# Mutating a minibinder against a Desulfovibrio response regulator

The target is a two-component system response regulator from Desulfovibrio, or possibly one domain of it.

Target sequence: MNHVASILLVEDERIIALEMKLHLQRLGYRVAASLSAGEQVLEQAAVLCPDLVLMDIMLAGSLDGIETVRRLRPACTAPVIFCTAYTDSETMLRARDVLPVAILTKPVDMEALRRAIREGLDPGAARP

Starting minibinder: MTAEERFLERLRRLLGNILFFMEFIREFEERYDEYSEEEKREMERRKEEFLRDVPEVFADLVRTYRREARRERQ

The predicted pose of the binder on its target:
């Protein structure tokens, strides 16, 4: 019986969350949940046990995605991929400090997303 | 951009999502007999979820439009 990798999607804009969910499903993944705030992630991620987290850096509420990941790491070791509309150097440095698998810019290129997810789920398998 | 123009852009994006899902369904149905019963049940769950999701997204688009249009009319 094949294991279907589960992805936790964190995005506060409903149209973007729907779009991302459909693409992940088309790629063969299960979307364990679609959450809109960092506080929800901290409450639910360990119970959901996702294989990977796809995280928007800018979220509603008091926590951005980077701080959410920083607080999540003691409880959940799932690899993280960030998505962002912002590419300023300060945000990029903050994001890289929490060691994500990748940082993708919006609008997200679906081939780049596919590759990042594969790398996150099977690190070191990618060979030329 | 005006509130109306942003609403129409978001609506076009939602239509694209609907067409994307319909193409996925069509591809699944063309090979229906090749799938396991578990895979068929999963596709049915995805269809039901999608039918719930689209009206919720549309409602959110309308609420966003109303909020933005009110601000423009100050």
């Amino acid at each position: 019986m094949n294991h279907v990798a589960s992805i936790l999607l964190v995005e506060d804009e409903r149209i973007i969350a729907l779009e991302m969910k459909l693409h992940l499903q088309r790629l063969g993944y299960r979307v364990a949940a679609s959450l809109s705030a960092g506080e929800q992630v901290l409450e639910q991620a360990a119970v959901l046990c996702p294989d990977l987290v796809l995280m928007d850096i800018m979220l509603a509420g008091s926590l951005d995605g980077i701080e959410t990941v920083r607080r999540l790491r003691p409880a959940c070791t799932a690899p993280v991929i960030f998505c962002t509309a912002y590419t300023d150097s300060e945000t990029m440095l903050r994001a890289r400090d929490v060691l994500p698998v990748a940082i993708l810019t919006k609008p997200v290129d679906m081939e780049a997303l596919r590759r990042a997810i594969r790398e996150g789920l099977d690190p070191g398998a990618a060979r030329p | 951009m005006t509130a109306e123009e942003r609403f129409l852009e978001r609506l076009r994006r939602l239509l694209g999502n609907i067409l994307f899902f319909m193409e996925f369904i069509r591809e699944f149905e063309e090979r229906y007999d090749e799938y396991s019963e578990e895979e068929k049940r999963e596709m049915e769950r995805r269809k039901e979820e999608f039918l719930r999701d689209v009206p919720e997204v549309f409602a959110d688009l309308v609420r966003t439009y109303r909020r933005e249009a009110r601000r423009e009319r100050q």

Every structure and effect described here is a computed prediction, and no binding measurements were used.

## 1. R13→S and E27→D

Computationally, the binder carrying R13→S and E27→D bound less well than the starting sequence, which remained the working design. Binder R13 had packed against target I15 and formed a salt bridge with target E19. The short, neutral serine kept only the packing. Binder D27 preserved the salt bridge to target R26, but binder F24 lost touch with that arginine. The missing charge pair with E19 may have contributed, though neither mutation was tested alone.

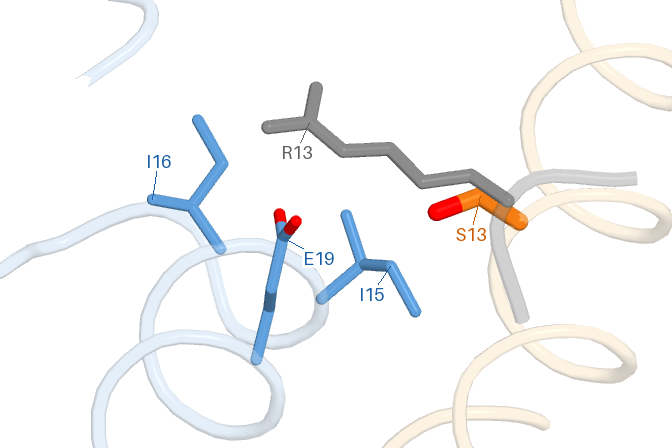
R13→S near target I15, I16 and E19, with the old side chain in gray, the new one in orange and target residues in blue. Dashes in these pictures mark polar contacts in a single prediction; a bond that most other predictions lack is treated as absent in the text.

## 2. L61→I

The L61→I variant was predicted to be a far worse binder than the working design and was dropped. Neither side chain, in the binder's second helix, touched the target steadily. Binder R46 lost its hydrogen bond to the backbone of target Q25, but the contacts do not explain so large an effect.

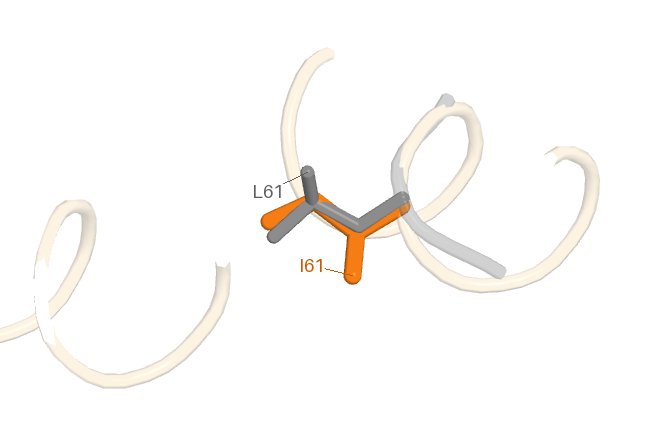
L61→I, with the old binder overlaid on the new pose and no target residue near enough to draw.

## 3. R13→N and E27→D

Between the working design and the variant with R13→N and E27→D, the better predicted binder was the working design, which stayed. The pose shifted: binder N13 lay against target H23 instead of I15 and E19, and binder D27 did not hold target R26. Binder R10 took over the salt bridge to E19, but despite this and other new contacts, binder L14 and F20 slipped off target I15 and L22, respectively.

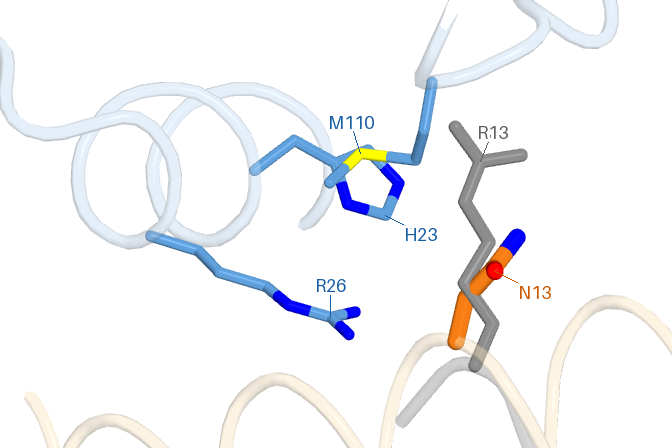
R13→N near target H23, R26 and M110, with the old binder overlaid on the new pose.

## 4. E27→F and E56→D

In the calculations, E27→F with E56→D compared very unfavorably with the working design and was discarded. The two binder glutamates had formed salt bridges with target R26 and R14, respectively. Phenylalanine removes a charge and aspartate shortens the reach, but no reliable pose emerged to show which mattered.

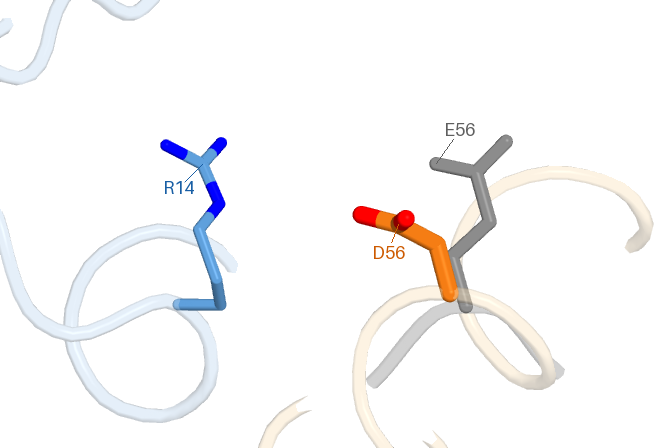
E56→D beside target R14.

## 5. F21→I

The F21→I variant was a much poorer predicted binder than the working design and was not kept. Isoleucine still packed against target L22, as the phenylalanine had. Along the binder's first helix, however, F20 lost target H23, and F24 and E27 both lost target R26. The larger ring may help seat this part of the helix.

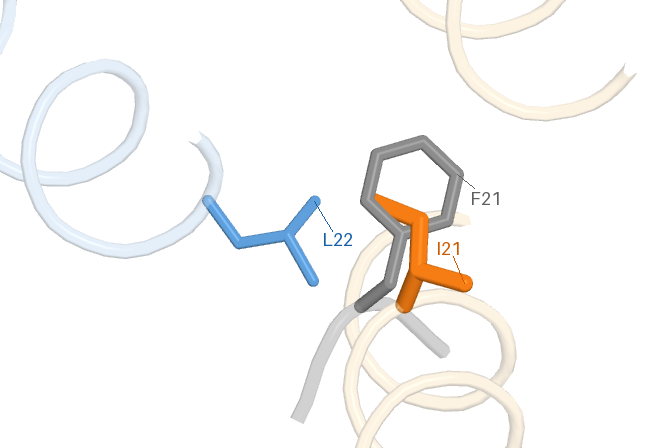
F21→I beside target L22.

## 6. L14→M and F20→L

Against the variant with L14→M and F20→L, the working design was expected to bind far better, and it stayed. Binder M14 retained the contact with target I15. Binder F20 had spanned target L22, H23 and R26, whereas leucine missed H23. Losing the broad aromatic face is a plausible cost, although the methionine may share responsibility.

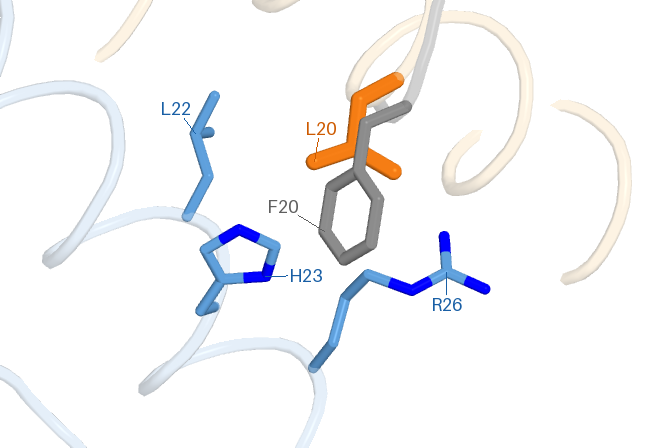
F20→L near target L22, H23 and R26.

## 7. F21→L and F50→H

Computationally, the binder carrying F21→L and F50→H bound much less well than the working design and was set aside. Both phenylalanines had packed on target L22, and binder F50 also covered target L18. A smaller side chain and a more polar ring probably suit these leucines poorly, but the new pose was too uncertain to interpret.

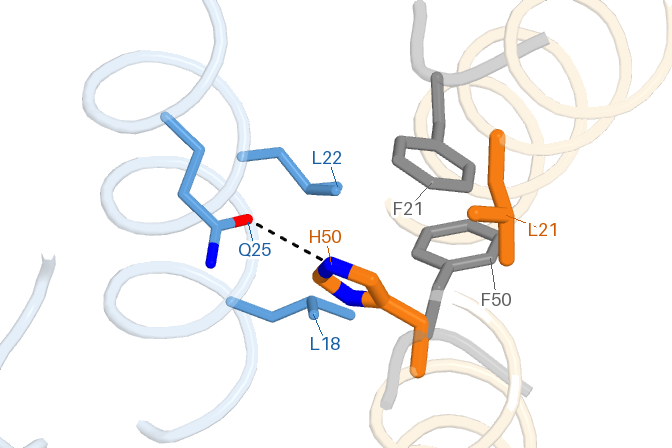
F21→L and F50→H near target L18, L22 and Q25.

## 8. E56→Y

The E56→Y variant was modelled as a far worse binder than the working design and was dropped. Binder E56 had formed a salt bridge with target R14, while tyrosine found no steady partner. This lone mutation suggests that an acidic side chain is valuable here.

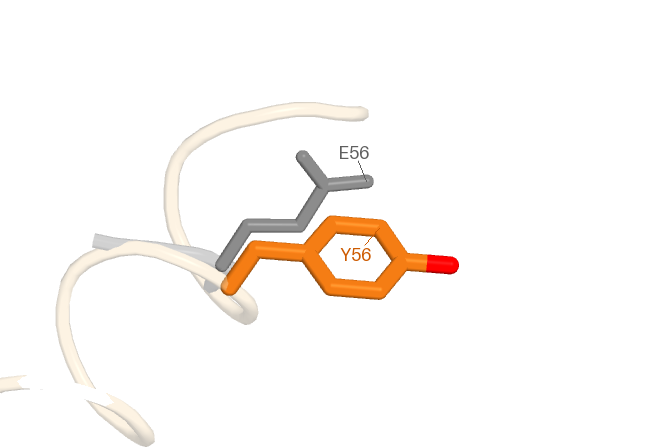
E56→Y, with the old binder overlaid on the new pose and no target residue within drawing range.

## 9. E49→M and E56→R

Of the working design and the variant with E49→M and E56→R, the predictions strongly preferred the working design, which stayed. Binder E49 had packed against target K21, formed a salt bridge with it and hydrogen-bonded to target Q25. The variant adopted a different pose in which neither new residue made steady contact. Methionine cannot pair with a lysine's charge, and an arginine at binder position 56 would be expected to repel target R14.

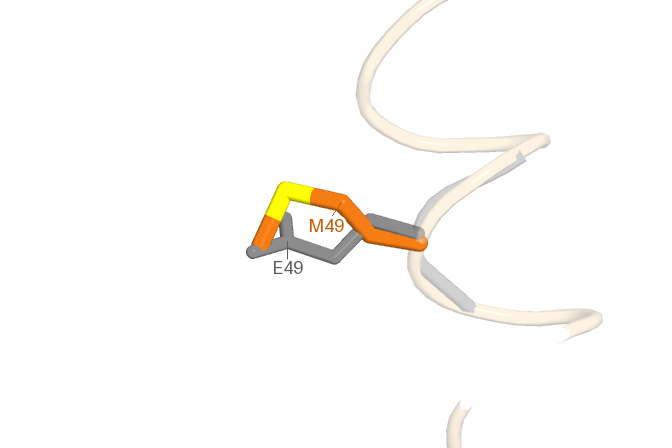
E49→M, with the old binder overlaid on the new pose and no target residue close enough to show.

## 10. F20→H and V54→E

In the calculations, F20→H with V54→E fell far short of the working design and was discarded. Binder F20 had covered target L22, H23 and R26, while binder V54 only grazed target L18. Both mutations put polar groups near target leucines, a possible cause that could not be checked without a trustworthy pose.

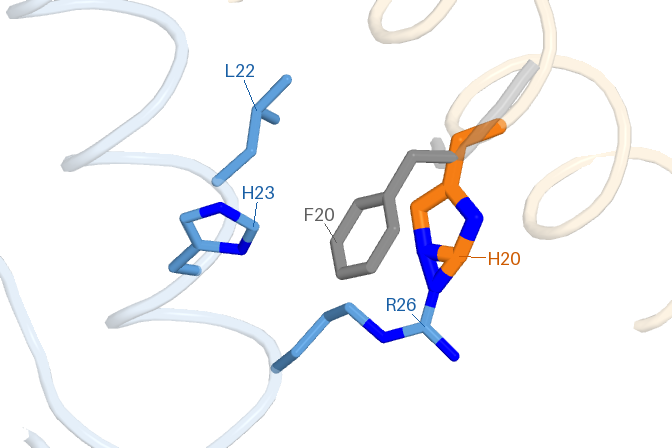
F20→H near target L22, H23 and R26.

## 11. E56→D and D60→T

The variant with E56→D and D60→T was a much worse predicted binder than the working design and was not kept. Binder E56 and D60 had both engaged target R14, by a salt bridge and by packing, respectively. The binder now sat differently, and neither replacement held the target. Shortening one acid and removing the other may have loosened the hold on R14.

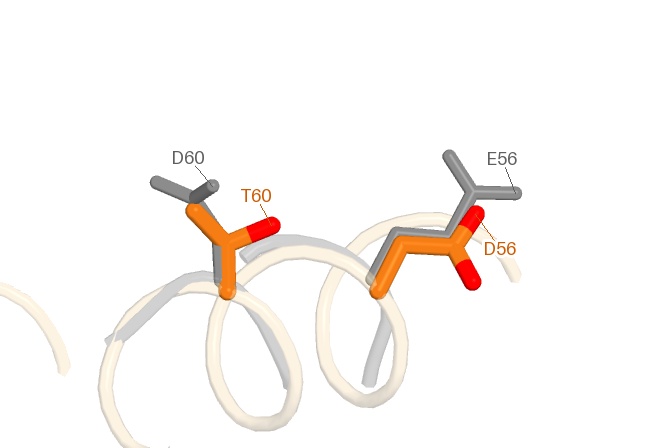
E56→D and D60→T, with the old binder overlaid on the new pose and no target residue near enough to draw.

## 12. N17→L

Of the working design and the N17→L variant, the better predicted binder was the variant, which became the working design. Binder N17, in the first helix, had packed against target E19 and L22. Leucine kept both and added target L18, although binder L14 lost target I15. A nonpolar side chain plausibly fit better between the target's leucines in this design.

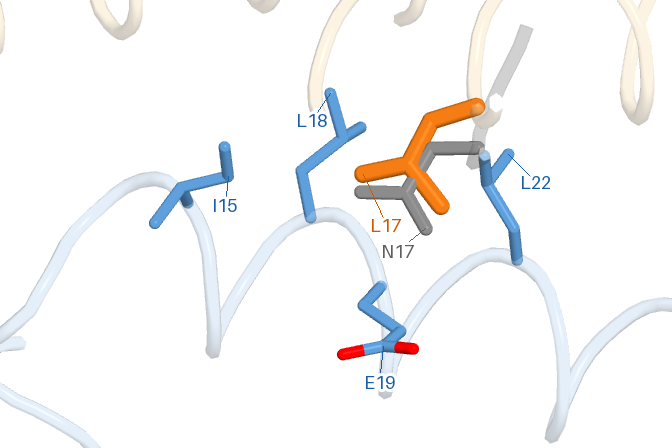
N17→L among target I15, L18, E19 and L22.

## 13. P55→A and D60→Q

Computationally, the binder carrying P55→A and D60→Q compared favorably with the working design, and both mutations were carried forward. Binder D60 had only packed on target R14. The longer glutamine, whose amide can donate hydrogen bonds, also bonded to the backbone of target D12 and R14. Binder E49 regained its hydrogen bond to target Q25. Binder position 55 made no steady contact either way, but replacing proline may have stabilized the second helix, so the credit cannot be divided.

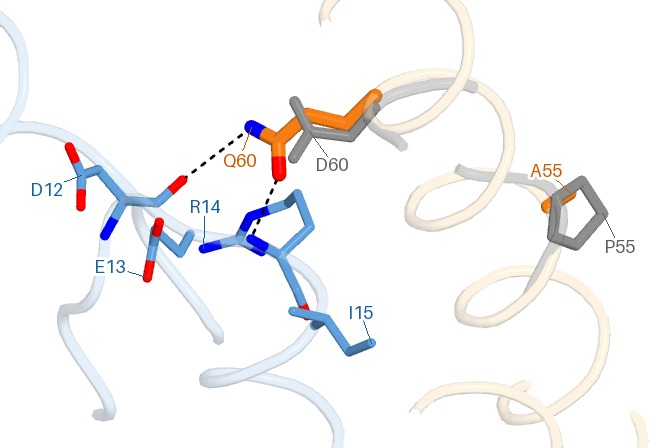
D60→Q and P55→A, with target D12, E13, R14 and I15.

## 14. F24→E and V57→A

The variant with F24→E and V57→A was predicted to be a better binder than the working design and replaced it. Binder F24 had by then only brushed target R26, whereas glutamate formed a salt bridge with it. Binder A57 kept valine's contacts with target R14 and I15 but gave up L18. Binder L14 returned to target I15, and binder E49 stopped packing on target K21. Either the new charge pair or a closer fit around the alanine could underlie the gain.

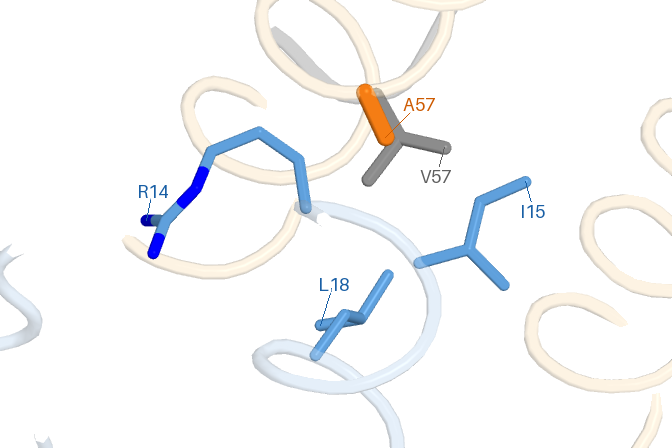
V57→A near target R14, I15 and L18.

## 15. D53→Y

Between the working design and the D53→Y variant, the better modelled binder was the working design, which stayed. Binder D53 had packed on target L18 and formed a salt bridge with target K21. Tyrosine lay against target K21 and S34 instead, apparently too little to repay the lost charge pair and leucine contact.

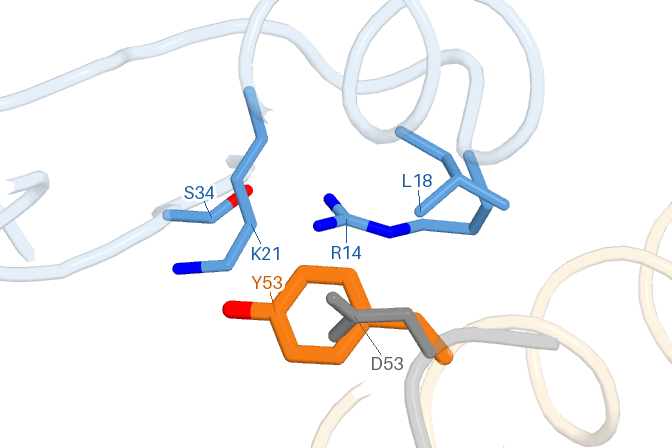
D53→Y near target R14, L18, K21 and S34.

## 16. L17→N and R46→Q

In the calculations, the binder carrying L17→N and R46→Q bound about as well as the working design, which was retained. Binder L17 had been packing on target I15, L18 and E19. Asparagine hydrogen-bonded to the I15 backbone and packed on target L18, E19 and L22. Binder Q46 still touched target Q25 but lacked the arginine's hydrogen bond, and binder E24 added packing on target R26. Leucine's earlier advantage may depend on its surroundings, or the two mutations may have offset each other.

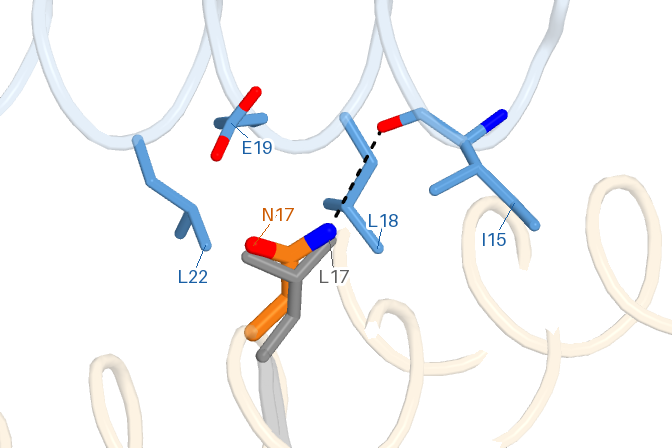
L17→N among target I15, L18, E19 and L22.

## 17. F20→L and Q60→D

The variant with F20→L and Q60→D was a worse predicted binder than the working design and was dropped. Binder F20 had packed on target L22 and H23, while leucine only skimmed H23. Binder D60 still touched target R14 but lost glutamine's backbone hydrogen bonds, and binder L14 left target I15. Either mutation could have been costly.

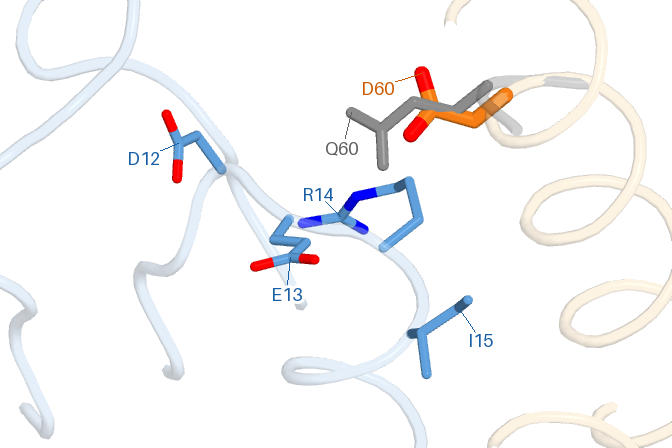
Q60→D near target D12, E13, R14 and I15.

## The final design and what the target favors

The best design overall was variant 14, carrying N17→L, F24→E, P55→A, V57→A and D60→Q. It was predicted to bind far better than the starting design, with a confidently modelled interface.

Final minibinder: MTAEERFLERLRRLLGLILFFMEEIREFEERYDEYSEEEKREMERRKEEFLRDVAEAFAQLVRTYRREARRERQ

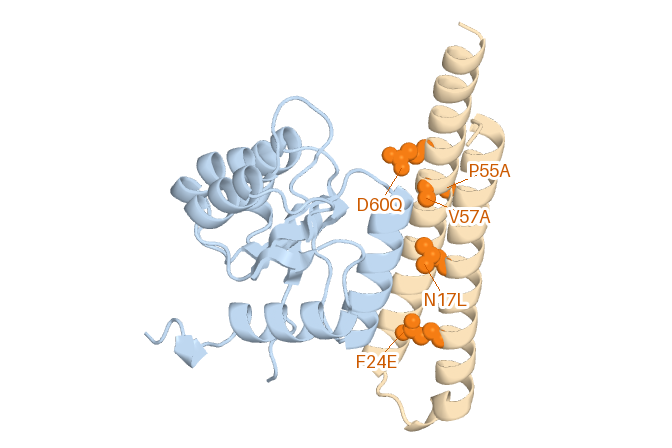
The final complex, with the target in pale blue, the binder in pale orange and the mutated side chains as orange spheres.

The predictions favor a nonpolar center over target I15, L18 and L22, supplied by binder L14, L17, F20, F21, F50 and A57. Phenylalanine is best supported at binder position 21, since positions 20 and 50 were only changed alongside others. Leucine helped at position 17, though asparagine was tolerated in a later design.

Around that center, they favor complementary charges: binder R13 for target E19, binder E24 and E27 for target R26, and binder E49 and D53 for target K21. Every variant that replaced binder E56 fared much worse, although it finally packed on target R14 without a salt bridge. Hydrogen-bond donors complete the interface, with binder Q60 reaching the backbone of target D12 and R14, and binder R46 reaching target Q25.

The predictions argue against shrinking the central phenylalanines or making them polar, and against trading the acids at binder positions 53 and 56 for aromatic rings. They also favor keeping binder L61, where even a conservative mutation without steady target contact was costly.